# Editing a nanobody against a Bacillus cereus EndoU protein

The target is an EndoU domain-containing protein from Bacillus cereus, possibly a single domain of it: MRRNRLIGFELEIKVLQVCEVNPENGVYRAKVKVGDQVKGAPSTFFPNDWSRTEVLKAIEEAYGNARFQAGSSNAYIGVTSNGMKIRMFLTPNRKIILAFPIYKR

The starting binder is a nanobody of 124 residues: QVQLVESGGGLVQTGDSLRLSCAASGRTSSLKVMGWFRQAPGKERELVAAIWLSNDITYYADFAKGRFTISRDNAKNMLYLRMSSLKPEDTAVYYCAALERNTIFARPEKYDYWGQGTQVTVSS

Co-folded model of the target and the binder:
Amino acid sequence: MRRNRLIGFELEIKVLQVCEVNPENGVYRAKVKVGDQVKGAPSTFFPNDWSRTEVLKAIEEAYGNARFQAGSSNAYIGVTSNGMKIRMFLTPNRKIILAFPIYKR
Amino acid sequence: QVQLVESGGGLVQTGDSLRLSCAASGRTSSLKVMGWFRQAPGKERELVAAIWLSNDITYYADFAKGRFTISRDNAKNMLYLRMSSLKPEDTAVYYCAALERNTIFARPEKYDYWGQGTQVTVSS
């Protein structure tokens, strides 16, 4: 494992309690701890039983139809074939830096 | 293949506490999520609380937060719901449910196994 000075690579993210569950698709929001600090706002997660391959496939599907989010610097929103909305942050070279599902009731 | 049997329901007064139990039997090793639903007369069945069996991380519906506690005894294959500060609006049939997917869902039709239900009635 390679040490990285950027936040998150060495910090453990622990789910503390689930706050909300999407009725349709398993996307959930949860209170988390990052290292020793409880994050002030809940985080949004892909379904708990999804593999890394399933997550990457969903991101790839959403990337194929992603549209720039007005008012952002580099955020895009796409949708999977099953209707899951995914927010992605891209580099100027259109590489995905970060992606997470959008929670919607 | 999995049977769930609830117990512990009954008639109580406003402000009382009550503990529901759910005994799981059969091929319980396949289960990943267990939870409690409730259904009041004329209403849809709604998720009360759920737990991931691998790590005991919990979920509570807003009406349950601070009043209800889900827990389990893995050695006995038991799931519990301790309900405190009960109100008349908590009157419902309470159901134990279990799921082989390792994802908590709020919709009842996602769950694989159900108990018969146990009536909880809270009088004023």
């Amino acid at each position: 494992m390679r040490r990285n000075r950027l936040i998150g690579f060495e910090l453990e993210i622990k789910v503390l309690q689930v706050c909300e569950v999407n009725p349709e698709n398993g996307v959930y929001r949860a209170k988390v701890k990052v290292g020793d600090q409880v994050k002030g706002a809940p985080s949004t997660f892909f379904p708990n039983d999804w593999s890394r391959t399933e997550v990457l496939k969903a991101i790839e599907e959403a990337y194929g139809n992603a549209r720039f989010q007005a008012g952002s610097s580099n955020a895009y929103i796409g949708v999977t074939s099953n209707g899951m909305k995914i927010r992605m942050f891209l580099t100027p070279n259109r590489k995905i830096i970060l992606a997470f599902p959008i929670y919607k009731r | 293949q999995v049977q769930l049997v609830e117990s512990g329901g009954g008639l109580v007064q406003t402000g009382d506490s009550l503990r529901l139990s759910c005994a799981a039997s059969g091929r319980t090793s396949s289960l990943k999520v267990m939870g409690w639903f409730r259904q009041a007369p004329g209403k849809e069945r709604e998720l009360v609380a759920a737990i991931w069996l691998s790590n005991d991380i919990t979920y509570y519906a807003d009406f349950a937060k601070g009043r209800f506690t889900i827990s389990r005894d893995n050695a006995k294959n038991m799931l519990y719901l301790r309900m405190s500060s009960l109100k008349p609006e908590d009157t419902a049939v309470y159901y134990c449910a279990a799921l082989e997917r390792n994802t908590i869902f709020a919709r009842p039709e996602k769950y694989d196994y159900w108990g018969q239900g146990t009536q909880v009635t809270v009088s004023s």

Numbering runs sequentially along each chain, without an antibody scheme. The site comprises a target strand from Val15 to Val21, the stretch from Pro23 to Gly26, and a loop from Pro47 to Trp50. The binder's CDR2 loop lies along the strand, while CDR3 reaches the acidic target residues Glu24 and Asp49.

All structures are computed, and every verdict on binding comes from a prediction of the interface, not a measurement. Each trial edits the current lead, initially the starting binder, and is compared with it.

## Leu102 and Asn105

With leucine in place of Asn102 and asparagine in place of Phe105, should we expect a better binder? No, expect a steep decline. In the current lead, Asn102 hydrogen-bonds through its backbone to target Asn48 and Asp49, and Phe105 rests on target Gly26. The variant has no reliable pose, so its contacts are unknown.

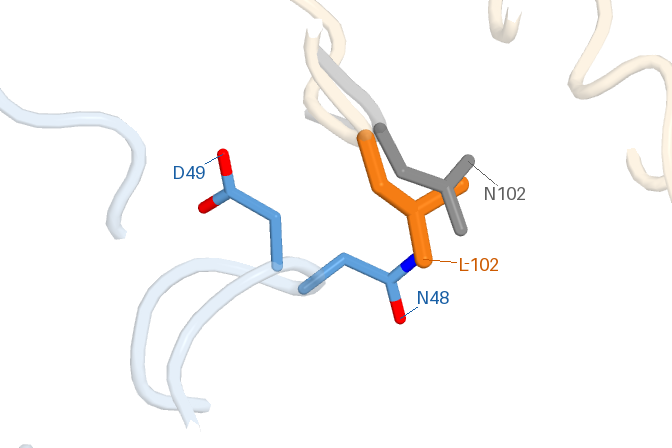
Leucine in place of Asn102, overlaid on the earlier pose near target Asn48 and Asp49, with the old side chain gray, the new orange and target residues blue. Dashes in these pictures mark polar contacts in a single prediction; only those that persist from model to model count as bonds in the text.

## Leu52 and Leu102

Could leucine in place of both Trp52 and Asn102 boost binding? No, predicted binding falls sharply, with no dependable pose. Trp52 spans target Val18, Tyr28 and Asn48, a reach leucine may lack. Leu102 appears in both setbacks, but never alone.

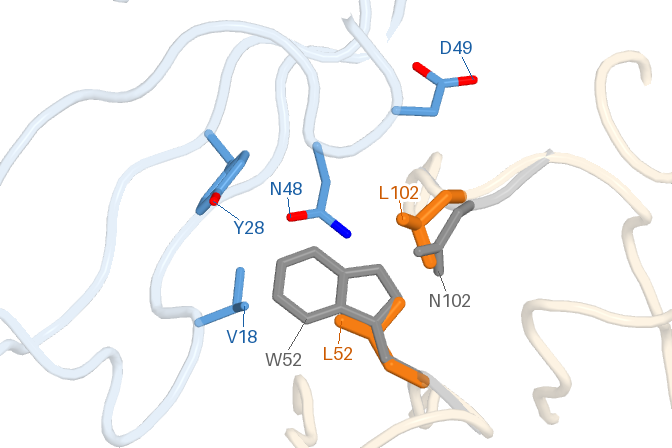
Leucines in place of Trp52 and Asn102, overlaid on the earlier pose near target Val18, Tyr28, Asn48 and Asp49.

## Ile58, Tyr101 and Val106

What do isoleucine in place of Thr58, tyrosine in place of Arg101 and valine in place of Ala106 do to binding? They are predicted to impair it badly, leaving the docking uncertain. Thr58 pairs backbones with target Val18, Ala106 touches target Pro23, and Arg101 forms a salt bridge with target Asp49. Neutral tyrosine cannot supply that charge, a plausible part of the cost.

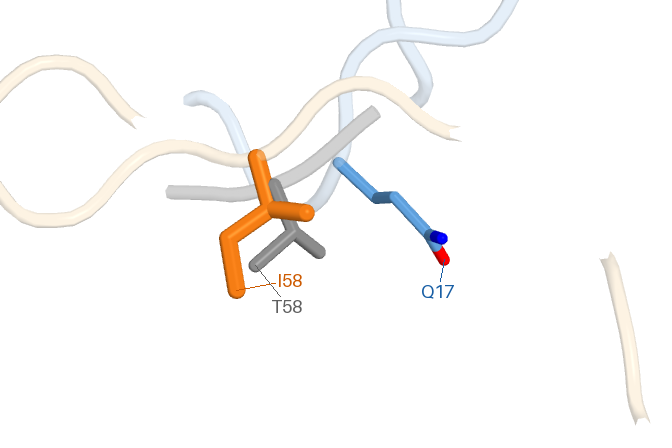
Isoleucine in place of Thr58, beside target Gln17.

## Lys59 and Tyr101

What would you anticipate from lysine in place of Tyr59 and tyrosine in place of Arg101? A large predicted decline, with no credible pose. Tyr59 covers target Val18 through Val21, and flexible lysine may replace that flat ring poorly. The positive charge facing target Asp49 is also removed again.

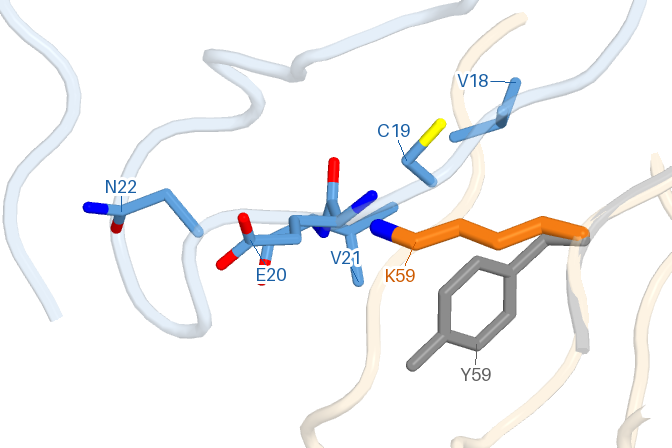
Lysine in place of Tyr59, overlaid on the earlier pose along target Val18 to Asn22.

## Phe58 and Thr59

Do phenylalanine in place of Thr58 and threonine in place of Tyr59 push affinity up or down? Far down, by prediction, and the model cannot place the binder with confidence. Neighbors in an extended chain point in opposite directions, so a ring at 58 probably cannot cover the target surface that Tyr59 does.

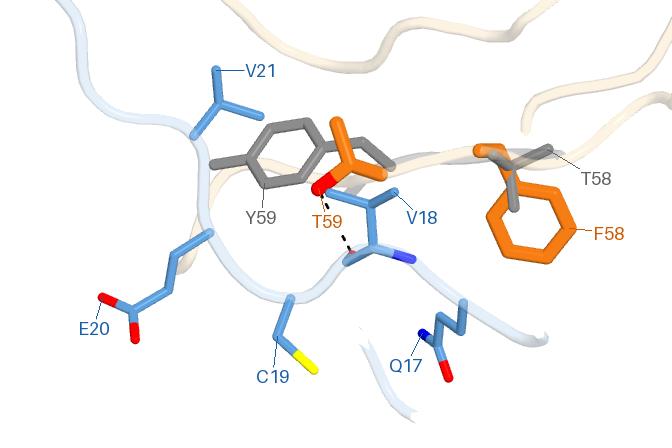
Phenylalanine in place of Thr58 and threonine in place of Tyr59, along target Gln17 to Val21.

## Phe52 and Leu106

If we introduce phenylalanine in place of Trp52 and leucine in place of Ala106, should the binder improve? No, expect a decline, though the pose remains interpretable. The smaller ring keeps target Asn48 but loses Val18 and Tyr28. Leu106 adds target Val21 to its Pro23 contact.

Meanwhile, the unedited Thr103 leaves target Gly26 and trades its hydrogen bonds to target Asp49 for simple packing. That disturbance may matter, though either edit could cause it.

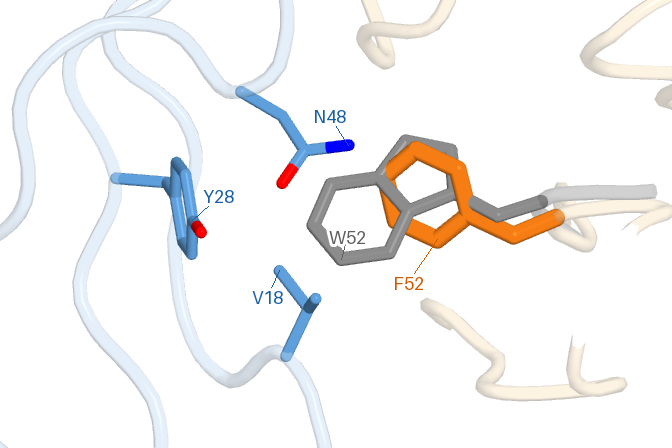
Phenylalanine in place of Trp52, near target Val18, Tyr28 and Asn48.

## Tyr57, Ile58 and Ile59

Could tyrosine in place of Ile57, with isoleucine in place of both Thr58 and Tyr59, strengthen binding? No, a much weaker binder is predicted, without a trustworthy pose. Ile57 normally meets target Val15, so these edits rework three consecutive residues along the target strand and again remove the ring at 59.

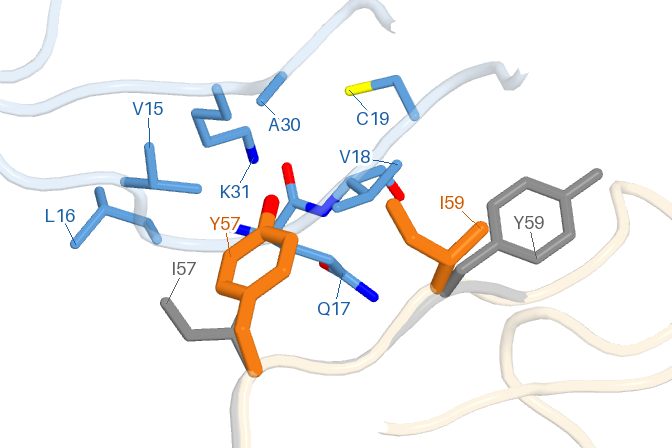
Tyrosine in place of Ile57 and isoleucine in place of Tyr59, overlaid on the earlier pose near target Val15 to Cys19.

## Val57, Trp59 and Tyr105

How do valine in place of Ile57, tryptophan in place of Tyr59 and tyrosine in place of Phe105 affect binding? Predicted binding stays about level. Val57 keeps target Val15 and adds Gln17. Trp59 keeps target Val18, Glu20 and Val21 but loses Cys19, while Tyr105 adds target Asn25 to Gly26. Each edit preserves side-chain character, which may explain the tolerance. The starting binder remains the current lead.

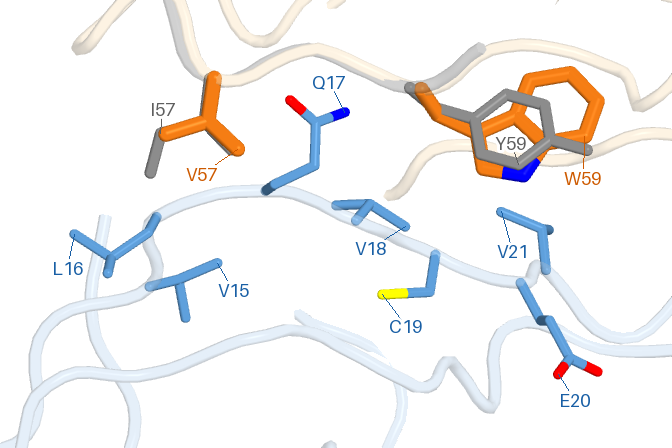
Tryptophan in place of Tyr59 and valine in place of Ile57, along target Val15 to Val21.

## Asp59, Asn103 and Lys107

What would you anticipate from aspartate in place of Tyr59, asparagine in place of Thr103 and lysine in place of Arg107? A severe predicted decline, with the pose unresolved. Lysine retains the charge that Arg107 offers target Glu24, but asparagine may not reproduce Thr103's hydrogen bonds to target Asn48 and Asp49. Asp59 also puts an acid where a ring meets target Glu20.

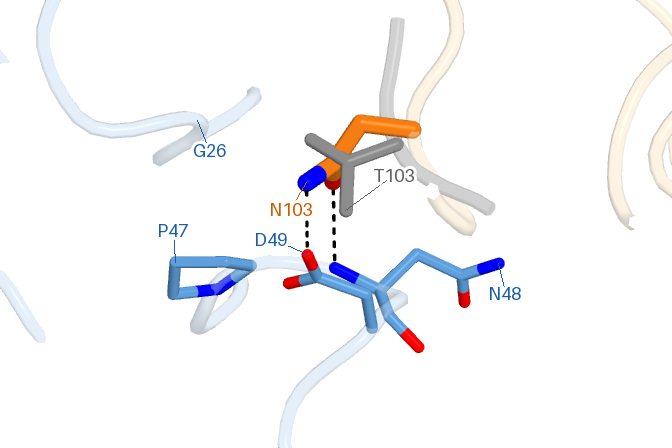
Asparagine in place of Thr103, near target Gly26 and Pro47 to Asp49.

## Glu58, Met103 and His110

Do glutamate in place of Thr58, methionine in place of Thr103 and histidine in place of Lys110 raise or lower affinity? The prediction is much lower, with no convincing pose. Methionine has no hydroxyl to offer target Asp49. The other edits add negative charge beside the target strand and weaken a positive charge that only grazes target Glu24. All three could be unwelcome at this acidic site.

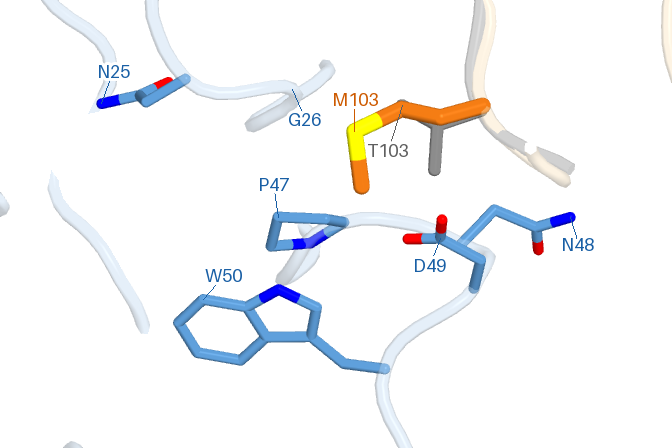
Methionine in place of Thr103, overlaid on the earlier pose near target Gly26 and Pro47 to Trp50.

## Thr52 and Tyr107

With threonine in place of Trp52 and tyrosine in place of Arg107, should we expect improvement? No, expect a heavy loss, with no reliable placement. Threonine removes the ring against target Asn48, and tyrosine cannot form the salt bridge with target Glu24. Either could be responsible.

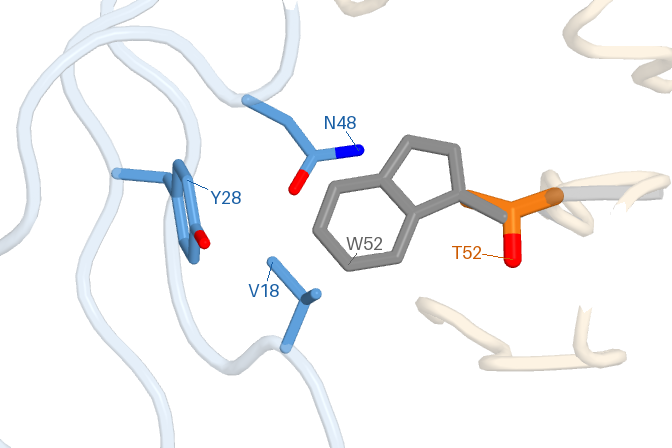
Threonine in place of Trp52, overlaid on the earlier pose near target Val18, Tyr28 and Asn48.

## Tyr105 and Lys107

Could tyrosine in place of Phe105 and lysine in place of Arg107 boost binding? Yes, predicted binding improves, and this becomes the current lead. Tyr105 reaches target Asn25 as well as Gly26. Lys107 gives up target Pro23 but keeps the Glu24 salt bridge.

Elsewhere, binder Lys65 gains a hydrogen bond to the backbone of target Cys19, Ile57 meets target Gln17, and Arg101 packs against target Asp49. The benefit may be spread over these adjustments. Both edits appeared earlier in combinations that brought no gain, so context matters.

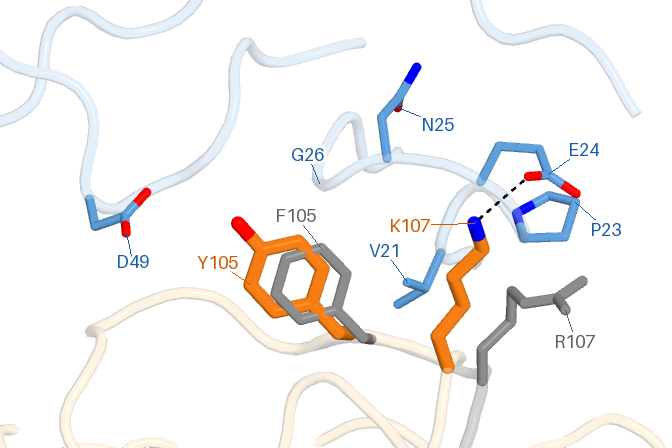
Tyrosine in place of Phe105 and lysine in place of Arg107, near target Pro23 to Gly26.

## Lys58, Lys105 and Tyr107

What do lysine in place of both Thr58 and Tyr105, and tyrosine in place of Lys107, do to binding? They are predicted to impair it greatly, and no firm pose emerges. The ring against target Asn25 and Gly26 goes, as does the charge paired with target Glu24. Lysines elsewhere do not rescue the design, suggesting that where a charge sits matters.

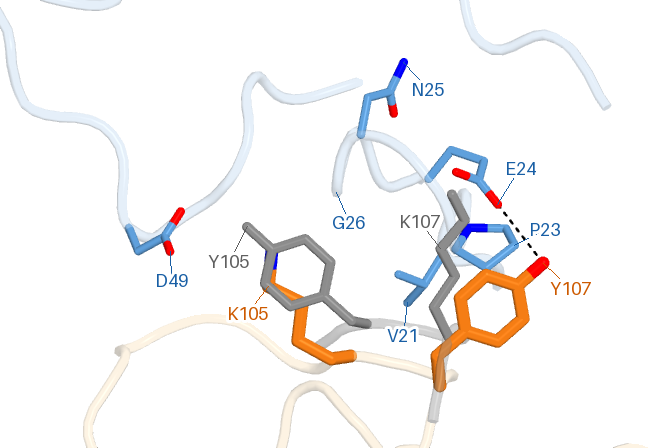
Lysine in place of Tyr105 and tyrosine in place of Lys107, near target Pro23 to Gly26.

## Arg103, Asn105 and Ile106

What would you anticipate from arginine in place of Thr103, asparagine in place of Tyr105 and isoleucine in place of Ala106? A predicted improvement, and all three carry forward into the current lead. Arg103 keeps the packing against target Gly26, Pro47 and Asp49, exchanging threonine's hydrogen bonds for a salt bridge with Asp49. Asn105 leaves target Asn25 and Gly26 to touch Pro23 and hydrogen-bond to its backbone. Ile106 packs against that proline, which alanine only brushed.

Binder Lys107 also reaches target Pro23, and Asn102 gains a hydrogen bond to target Asn48. The tighter CDR3 fit seems to outweigh losses in CDR2, where Ile57 leaves target Gln17 and Tyr59 leaves target Glu20 and Val21. Asn105 was also in the first trial, so it is not harmful in every setting.

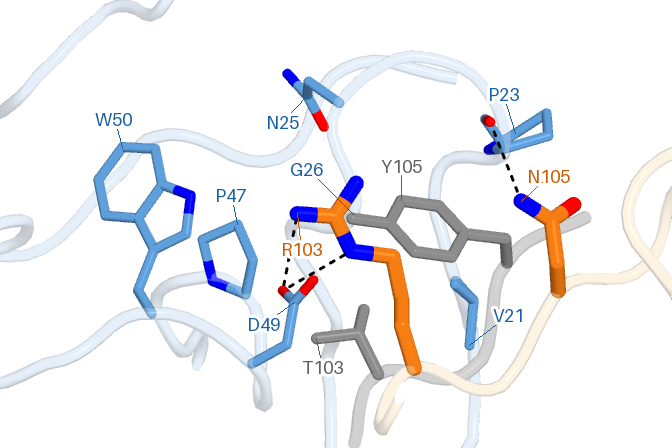
Arginine in place of Thr103 and asparagine in place of Tyr105, near target Pro23, Gly26, Pro47 and Asp49.

## Tyr52 and Arg107

Do tyrosine in place of Trp52 and arginine in place of Lys107 push affinity up or down? Up, by prediction, making this the current lead. Tyr52 retains only target Asn48, losing Val18 and Tyr28. The restored Arg107 matches lysine's contacts with target Pro23 and Glu24, and Asn102 loses its recently gained hydrogen bond.

The contacts do not explain this gain. They do suggest that losing the same two target residues need not be why the Phe52 variant declined.

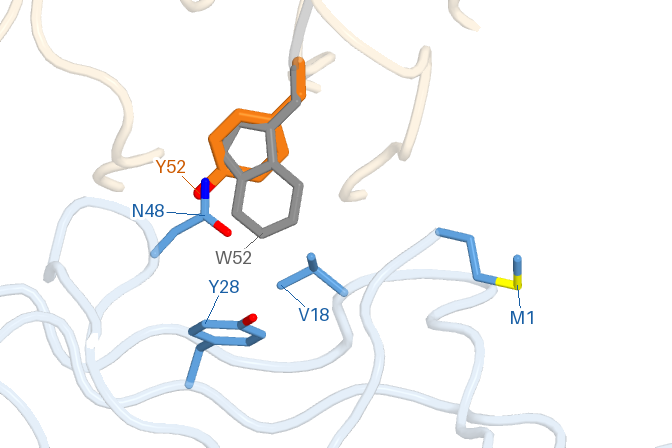
Tyrosine in place of Trp52, near target Val18, Tyr28 and Asn48.

## Arg52 and Lys103

If we introduce arginine in place of Tyr52 and lysine in place of Arg103, should the binder improve? No, expect a drastic decline, with no dependable pose. Position 52 loses its ring against target Asn48. Lysine keeps the charge for target Asp49 but lacks arginine's flat guanidinium group, which may help it fit beside target Gly26 and Pro47. The two effects cannot be separated.

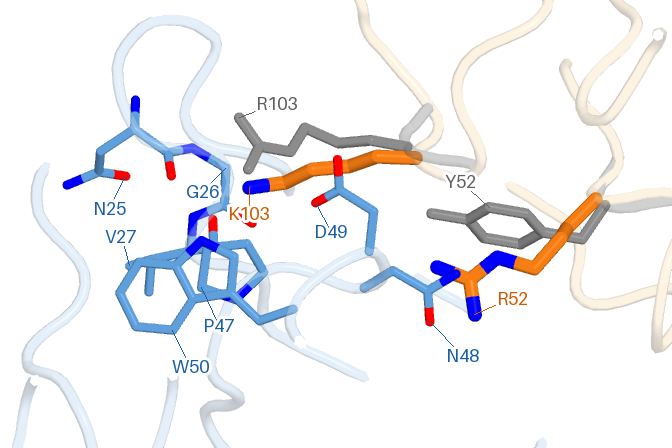
Lysine in place of Arg103 and arginine in place of Tyr52, overlaid on the earlier pose near target Gly26 and Pro47 to Trp50.

## Asn57 and Thr59

Could asparagine in place of Ile57 and threonine in place of Tyr59 boost binding? No, predicted binding drops steeply and the pose becomes uncertain. Small polar residues probably cannot replace the hydrophobic cover that Ile57 gives target Val15 and Tyr59 gives target Val18 and Cys19.

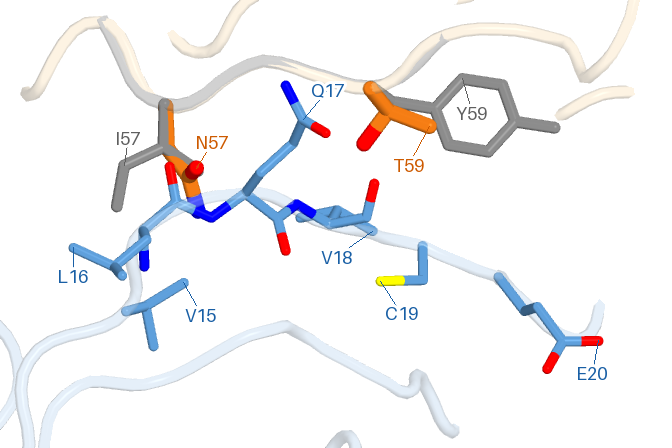
Asparagine in place of Ile57 and threonine in place of Tyr59, overlaid on the earlier pose along target Val15 to Glu20.

## The final design and its interface

The best design carries Tyr52, Arg103, Asn105 and Ile106, with position 107 back at arginine. It is predicted to bind far better than the start, through a confidently modelled interface.

Its sequence is: QVQLVESGGGLVQTGDSLRLSCAASGRTSSLKVMGWFRQAPGKERELVAAIYLSNDITYYADFAKGRFTISRDNAKNMLYLRMSSLKPEDTAVYYCAALERNRINIRPEKYDYWGQGTQVTVSS

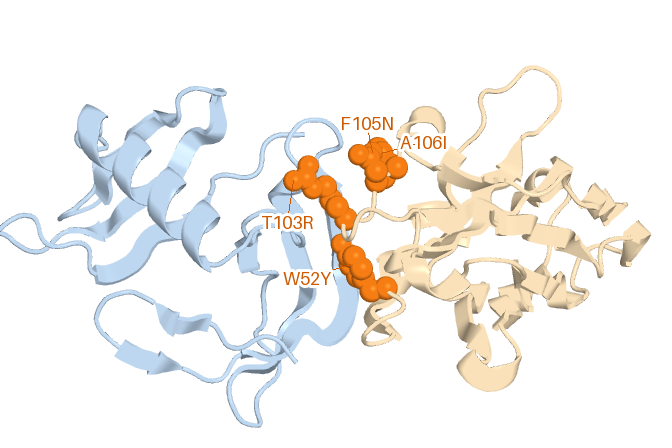
The final complex, with the target pale blue, the binder pale orange and side chains that differ from the start as orange spheres.

Along the target strand, the predictions favor a branched hydrophobic residue at binder position 57 against Val15, and an aromatic ring at 59 against Val18 and Cys19. Between them, Thr58 pairs backbones with target Val18 and hydrogen-bonds to target Gln17, which binder Tyr60 also touches. Target Asn48 is best met by a ring at 52, here tyrosine, and by the backbone of Asn102.

In CDR3, they favor arginines at 101 and 103 for target Asp49, and arginine or lysine at 107 for target Glu24. Target Pro23 suits hydrophobic packing from Ile106 and a hydrogen bond from Asn105 to its backbone.

The predictions argue against nonaromatic residues at 52 or 59, replacing Thr58, leucine at 102, and uncharged residues at 101 or 107. Every variant with one of those edits fares far worse, though each carries other edits too, so these are patterns rather than isolated effects.